Interviewer: The target is an extracellular deoxyribonuclease from Gammaproteobacteria, and the binder is an 80-residue minibinder.

The target sequence is: MSARFIAVCCLFFTVTANAQAPRTFSEAKKIAWKLYAPQSTEFYCGCKYTGNRVNLKACGYIPRKNANRAARIEWEHIVPAWQIGHLRQCWQNGGRKNCTRHDEVFKRAEADLHNLVPSIGEVYPRENRF

The starting binder is: MSDEREAQEIRQRAVREMRRAAESGSPEEIRKVLSEAISELEKMAKEGKISKERLEQLKKNLERIAKRFIELIKEMEKSS

Predicted starting complex, target first:
């Protein structure tokens, strides 16, 4: 998957590589929706999804706490934003939100498509430190 | 606990451990966790608790995750 995904990304960005690299997490998510659409498969459990809704019965996922969140796709960092950013001054001064606003290195790292996967919303909560 | 729930617990534990290994930058630990999890699932299949088809689905799922985590480690090293 990763090698084919990378190759597909390179082909789709033939116009200008710099213009197509996402600069923000929001831009990254828009690109990610398109890149994952052909498979439409949640990364961790392998459940199929349509739009942002996950077919939990088809893959046997059993919600733990929040069935509504579990039925929705969330774009999750494999390596959490906390891990990427918590030692930076921006994080010390105002957490992730401050880093997203004011730290260009963090903004690019947060937007890295290699680190984003479509996930069932409760499997790996945002800011998960597992 | 149903057999499918047991299989999901094995997979979820393996994913958590592989993710932790990815955070520490260790492809070797990812491969170890993957191998151990596959062994546990193969045991379940031998005991008739999951089908051979379900075993292959779970193996492919875990292998895909491990591969992606290893590739992420490589990408992070290039960015350092």
């Amino acid at each position: 998957m990763s090698a084919r995904f990378i190759a597909v990304c390179c082909l789709f960005f033939t116009v200008t590589a710099n213009a197509q690299a996402p600069r923000t997490f929001s831009e990254a998510k828009k690109i990610a929706w398109k890149l994952y659409a052909p498979q439409s498969t949640e990364f961790y459990c392998g459940c199929k999804y349509t739009g942002n809704r996950v077919n939990l019965k088809a893959c046997g996922y059993i919600p733990r706490k929040n069935a509504n969140r579990a039925a929705r796709i969330e774009w999750e960092h494999i390596v959490p934003a906390w891990q990427i950013g918590h030692l930076r001054q921006c994080w010390q001064n105002g957490g992730r939100k401050n880093c997203t606003r004011h730290d260009e290195v963090f903004k690019r790292a947060e937007a890295d498509l290699h680190n984003l996967v479509p996930s069932i919303g409760e499997v790996y909560p945002r800011e998960n430190r597992f | 606990m149903s057999d499918e729930r047991e299989a999901q617990e094995i997979r979820q534990r393996a994913v958590r451990e592989m993710r932790r290994a990815a955070e520490s930058g260790s492809p070797e630990e990812i491969r170890k966790v993957l191998s151990e999890a596959i062994s546990e699932l193969e045991k379940m299949a031998k005991e008739g608790k999951i089908s051979k088809e379900r075993l292959e689905q779970l193996k492919k799922n875990l292998e895909r995750i491990a591969k992606r985590f290893i590739e992420l480690i490589k990408e992070m090293e290039k960015s350092s």

Where do they meet?

Designer: Binder helices 1 and 3 face a site that includes target Phe43, Tyr44, Ile62, Ile78 and His114, along with exposed loop backbone. Every structure and binding outcome here is computed, not measured. Each candidate is compared with the incumbent, the best design so far.

Interviewer: Would I regret ordering glutamate 23 to aspartate?

Designer: Probably; predicted binding gets worse. Glu23, on helix 1, rests against target Pro80, whereas the shorter aspartate meets target Gln83. Binder Arg68 also loses its hydrogen bond to the target's Leu113 backbone. The charge is unchanged, so reach may matter.

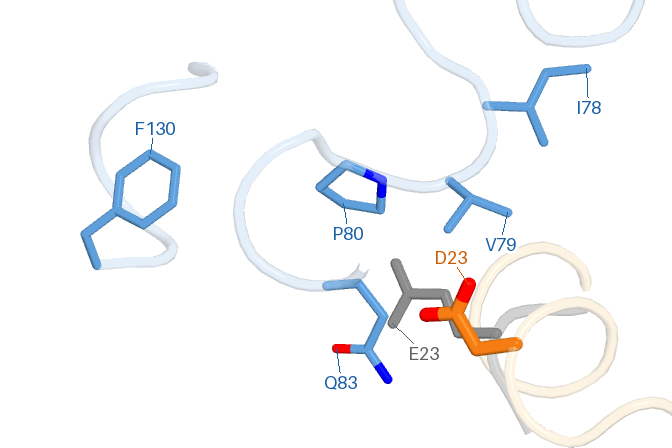
Glutamate 23 to aspartate, with the old side chain gray, the new one orange, and target residues including Pro80 and Gln83 blue. Only one of the repeated predictions is pictured each time, with dashes for its possible hydrogen bonds; some don't hold up in repeat predictions, and the text doesn't count them.

Interviewer: Label arginine 19 to serine with arginine 64 to threonine: gain, loss or neutral?

Designer: A large predicted loss. Binder Arg19 hydrogen-bonds to the backbone of target His77 and Ile78, and binder Arg64 to that of target Phe43. The short replacements may not span those gaps, but the candidate has no reliable placement, and neither substitution can be blamed alone.

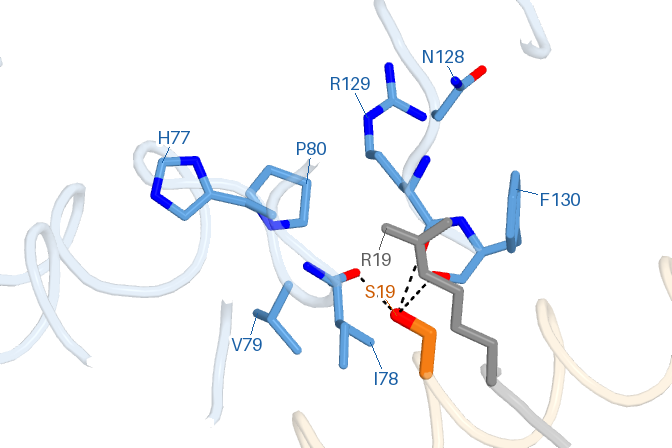
Arginine 19 to serine, near target His77, Ile78 and Pro80.

Interviewer: Is binding lost with arginine 19 to leucine plus arginine 68 to asparagine?

Designer: Yes, predicted binding declines sharply. Arg68, on helix 3, lies against target Phe43 and hydrogen-bonds to target Tyr36 and the backbone of Leu113, His114 and Leu116. Asparagine is probably too short for that network, though position 19 changes too and the new contacts are uncertain.

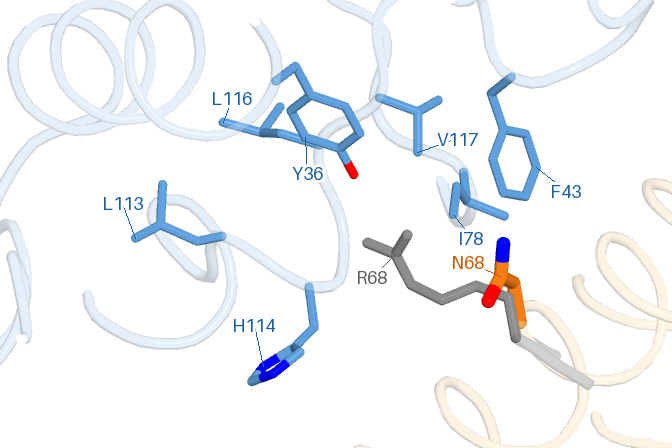
Arginine 68 to asparagine, with target Tyr36, Phe43 and His114.

Interviewer: Would I regret arginine 5 to glutamate with arginine 68 to leucine?

Designer: Probably; modelled binding is far worse, with no dependable arrangement on the target. The charge reverses at binder position 5, which touches target Ile62 in the incumbent, and leucine cannot supply Arg68's side-chain hydrogen bonds. Either could contribute.

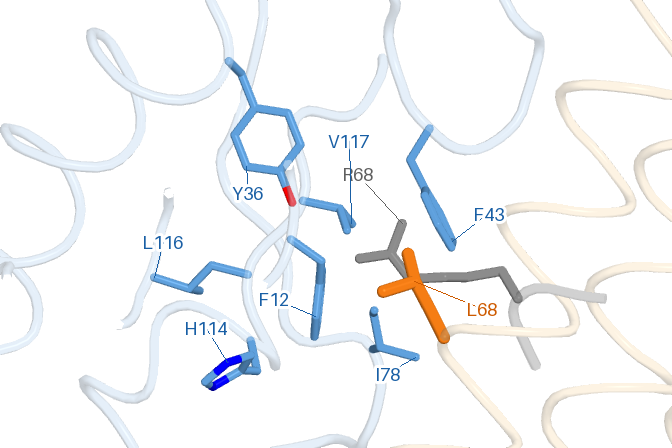
Arginine 68 to leucine, with target Tyr36, Phe43 and Leu116.

Interviewer: Gain, loss or neutral for arginine 68 to tryptophan alone?

Designer: A large predicted loss, which isolates position 68. No convincing complex emerges. I infer that a rigid ring cannot replace a flexible, positive side chain that donates hydrogen bonds to the backbone around target His114.

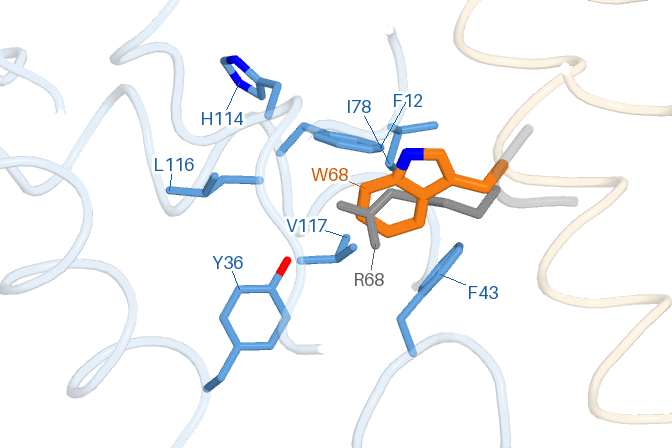
Arginine 68 to tryptophan, among target Phe43, Ile78 and His114.

Interviewer: Is binding lost with arginine 19 to methionine and phenylalanine 69 to tryptophan?

Designer: Yes, it is expected to fall steeply. Binder Phe69 nestles among target Phe43, Tyr44 and Ile78, where tryptophan may be too bulky. Methionine also gives up Arg19's hydrogen bonds. The candidate's placement is unresolved, so crowding remains a guess.

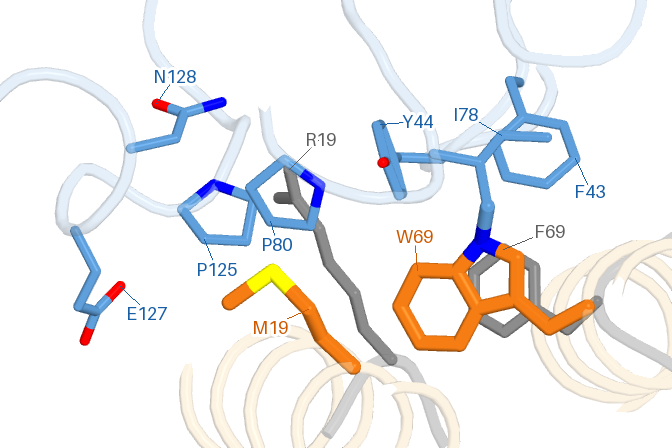
Arginine 19 to methionine and phenylalanine 69 to tryptophan, with target Phe43, Tyr44 and Ile78.

Interviewer: Would I regret ordering glutamate 9 to leucine with arginine 19 to isoleucine?

Designer: No, predicted binding improves, and this becomes the incumbent. Glu9 has no steady contact, but Leu9 reaches target Ile62. Ile19 trades backbone hydrogen bonds for nonpolar contact with target Tyr44 and Tyr124, so Arg19 is replaceable. The binder shifts, bringing its Gln12 against target Tyr61, while its Arg68 loses bonds to target Tyr36 and Leu113. Added hydrophobic burial plausibly outweighs those losses, with the credit belonging to the pair.

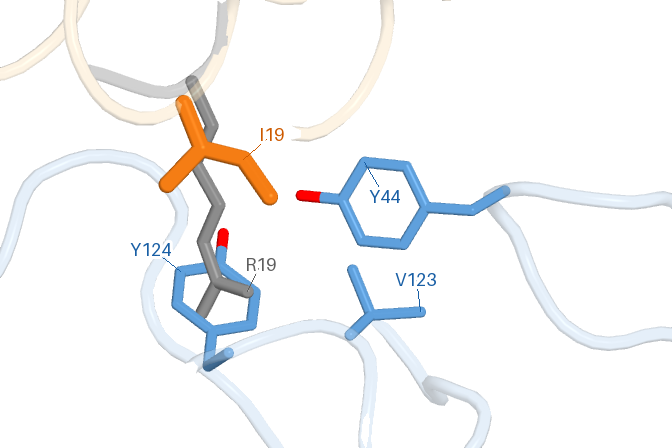
Arginine 19 to isoleucine, with the old binder overlaid on the new pose beside target Tyr44, Val123 and Tyr124.

Interviewer: How would you label glutamine 12 to valine with leucine 72 to histidine?

Designer: A large predicted loss. Gln12 touches target Tyr61 and bonds to the target's Ile62 backbone; valine only grazes target Arg64 and Val123. His72 gains a hydrogen bond to target Asn115 but loses leucine's contact with target Ile78 and His114. Binder Leu9 also leaves target Ile62, so both helices may fit less well.

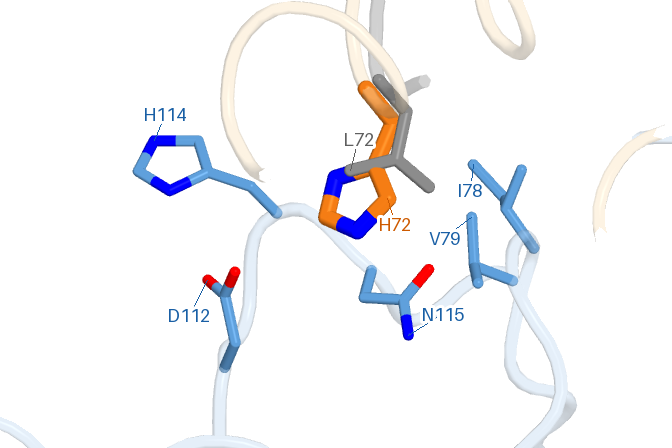
Leucine 72 to histidine, near target Ile78, Val79 and Asn115.

Interviewer: Is binding lost with glutamine 12 to phenylalanine and arginine 16 to aspartate?

Designer: No, predicted binding is about the same, and the incumbent stays. Phe12 gives up the backbone bond but contacts target Cys45, Tyr61 and Val123. Asp16 removes a positive charge beside target Arg64 and just brushes target Arg129. The binder shifts and its Leu9 loses target Ile62, so gains and losses may cancel.

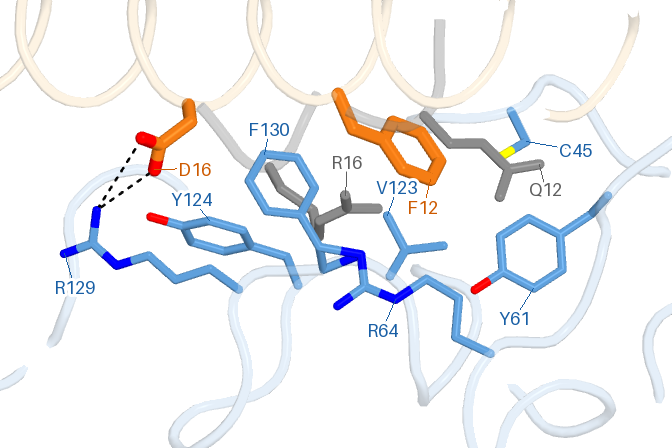
Glutamine 12 to phenylalanine and arginine 16 to aspartate, with target Tyr61, Arg64, Val123 and Arg129.

Interviewer: Is glutamate 75 to tyrosine something I'd regret?

Designer: No, it improves modelled binding and is carried forward. Glu75, on helix 3, has no stable partner. Tyrosine lies against target Asp112 and His114 and hydrogen-bonds to both. A neutral ring with a hydroxyl probably suits that spot better than a negative charge near aspartate.

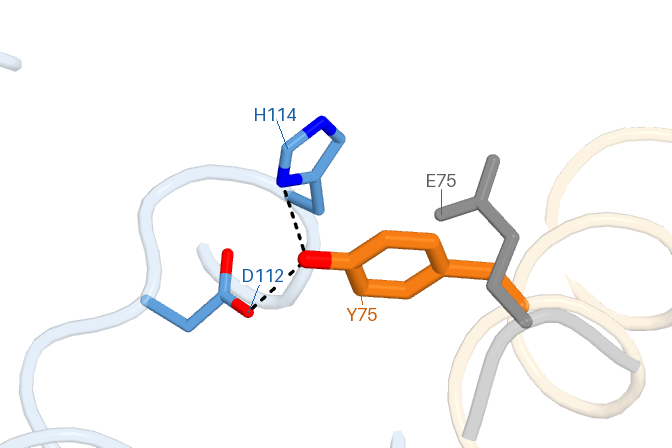
Glutamate 75 to tyrosine, beside target Asp112 and His114.

Interviewer: Gain, loss or neutral for arginine 68 to aspartate with phenylalanine 69 to methionine?

Designer: A predicted loss. Asp68 still touches target Phe43 but loses target Ile78 and the bond to the His114 backbone. Met69 keeps target Tyr44 and Ile78 but loses Phe43. Binder Met76 also leaves target Val79, and new contacts from helix 1 apparently don't compensate.

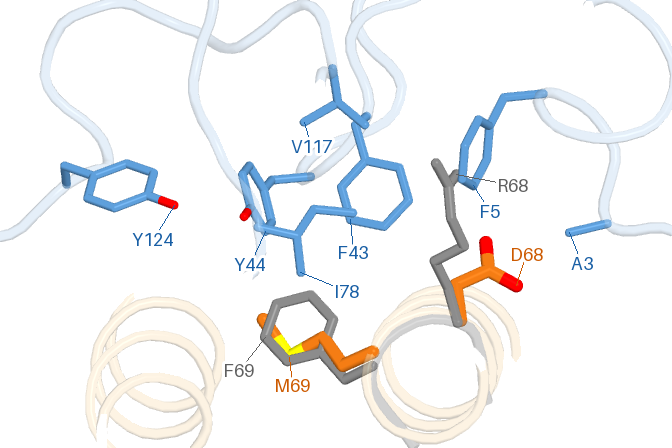
Arginine 68 to aspartate and phenylalanine 69 to methionine, with target Phe43, Tyr44 and Ile78.

Interviewer: Is binding lost with glutamine 8 to asparagine and leucine 72 to valine?

Designer: No, a gain is predicted, and both join the incumbent. Asn8 bonds to the backbone of target Gly60 instead of Cys59, which binder Arg11 now picks up. Val72 keeps target Ile78 and Asn115 while dropping Val79 and His114. Shorter side chains may let the helices settle better, but their separate effects are unknown.

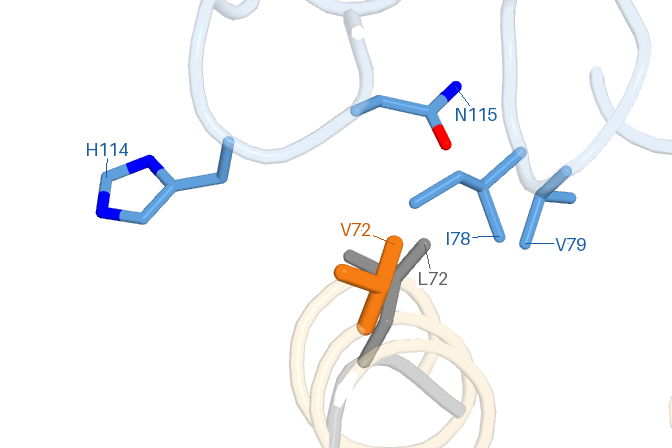
Leucine 72 to valine, with target Ile78, Val79, His114 and Asn115.

Interviewer: Would I regret glutamate 23 to glutamine with isoleucine 65 to methionine?

Designer: Probably; computed binding weakens. Position 23 still touches target Pro80, and position 65, on helix 3, still meets target Phe43 and Tyr44. The contacts don't explain this result.

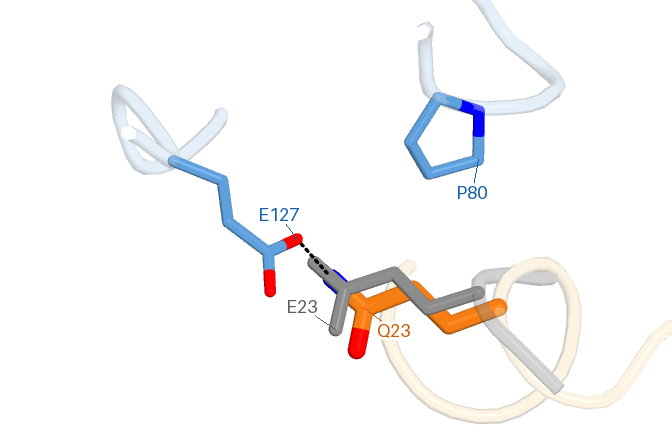
Glutamate 23 to glutamine, near target Pro80 and Glu127.

Interviewer: What label goes on arginine 11 to glutamine with isoleucine 65 to valine?

Designer: A predicted loss. Arg11 hydrogen-bonds to the backbone of target Cys45 and Cys59, whereas glutamine scarcely reaches Cys45. Val65 keeps target Phe43 and Tyr44 with a smaller side chain. The missing bonds are a plausible cause, though thinner packing could contribute.

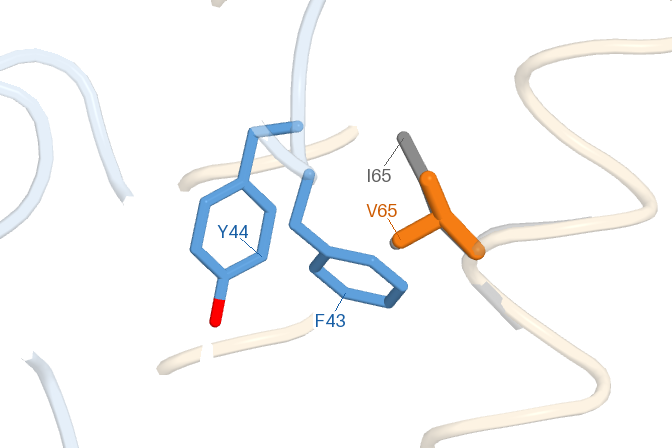
Isoleucine 65 to valine, against target Phe43 and Tyr44.

Interviewer: Is binding lost with alanine 22 to valine and isoleucine 65 to tyrosine?

Designer: Yes, predicted binding drops greatly, and the binder has no trustworthy placement. Ala22 only skims target Ile78 and Pro80, while Ile65 sits directly against target Phe43 and Tyr44. Both substitutions add bulk, and either could crowd the interface.

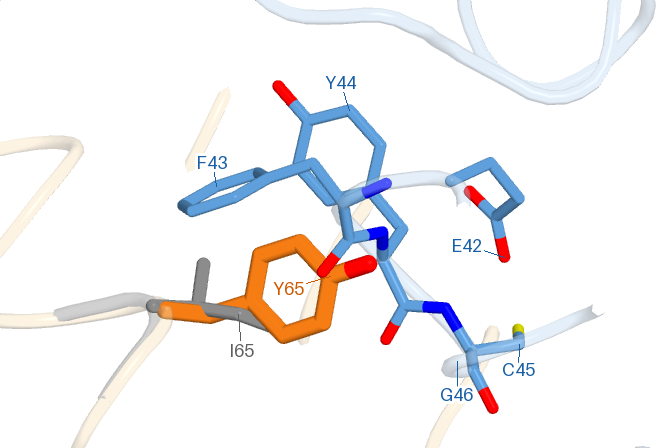
Isoleucine 65 to tyrosine, with the candidate overlaid on the earlier design's pose near target Phe43 and Tyr44.

Interviewer: Would I regret ordering asparagine 61 to tyrosine?

Designer: Probably; expected binding is far worse. Binder Asn61 bonds to the backbone of target Tyr44. Tyrosine bonds along the target backbone from Phe43 through Gly46 and adds packing, so the contacts don't account for the decline. Fitting the larger ring might carry a cost they don't show.

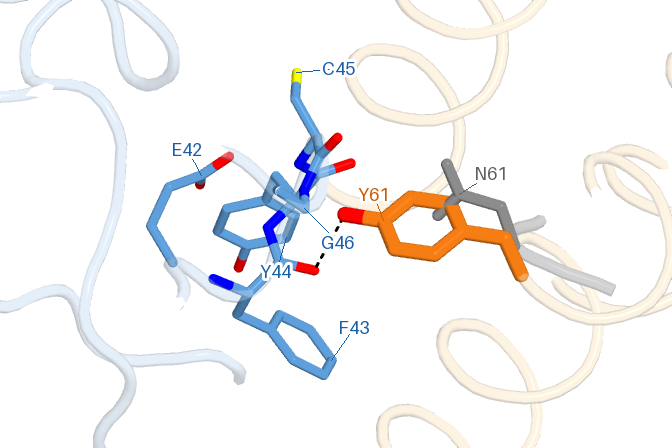
Asparagine 61 to tyrosine, along target Phe43, Tyr44, Cys45 and Gly46.

Interviewer: Gain, loss or neutral for arginine 64 to methionine with valine 72 to tyrosine?

Designer: A large predicted loss. Binder Met64 touches target Phe43 and Ile78 but lacks arginine's bond to the Phe43 backbone. Position 72 leaves target Ile78 and Asn115 for Tyr124, Pro125 and Phe130, and the binder sits differently. The lost bond, the added bulk or both may disfavor the earlier arrangement.

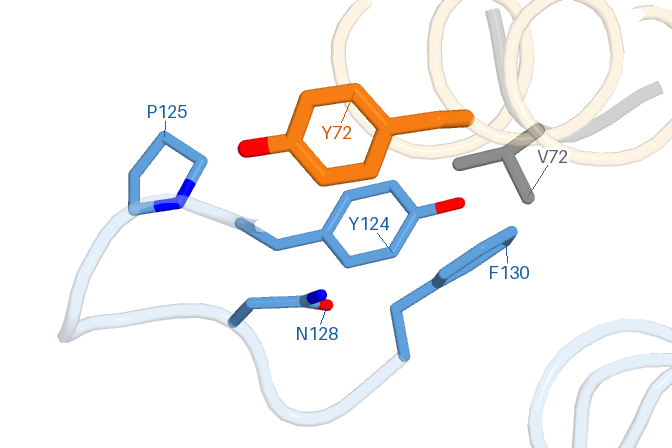
Valine 72 to tyrosine, with the old binder overlaid on the new pose near target Tyr124, Pro125 and Phe130.

Interviewer: Which design comes out best overall?

Designer: The one carrying glutamine 8 to asparagine, glutamate 9 to leucine, arginine 19 to isoleucine, leucine 72 to valine and glutamate 75 to tyrosine. Its predicted binding is far better than the starting design's, and its interface is modelled with confidence.

Its sequence is: MSDEREANLIRQRAVREMIRAAESGSPEEIRKVLSEAISELEKMAKEGKISKERLEQLKKNLERIAKRFIEVIKYMEKSS

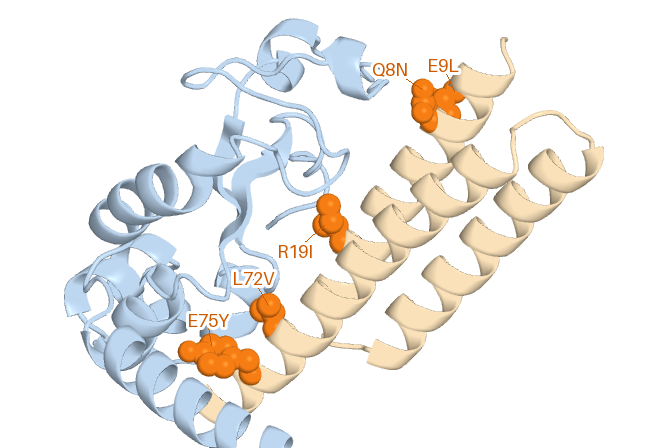
The final complex, with the target pale blue, the binder pale orange, and side chains that differ from the start as orange spheres.

Interviewer: What does this target want from a binder?

Designer: On helix 3, the predictions favor Arg68 reaching the target's His114 backbone, Tyr75 against target Asp112 and His114, and the compact, polar Asn61 at the target's Tyr44 backbone. Single substitutions support those choices. Paired ones suggest keeping nonpolar Ile65 and Phe69 on target Phe43 and Tyr44, a modest aliphatic residue at 72, and binder Arg64 bonded to the target backbone.

On helix 1, they favor glutamate over aspartate at 23. With only paired evidence, they also favor hydrophobic Leu9 against target Ile62, Ile19 against target Tyr44 and Tyr124, and Asn8 and Arg11 hydrogen-bonding to the target backbone.

They argue against replacing Arg68 or putting tyrosine at binder position 61 and, less certainly, against larger rings at 65, 69 and 72.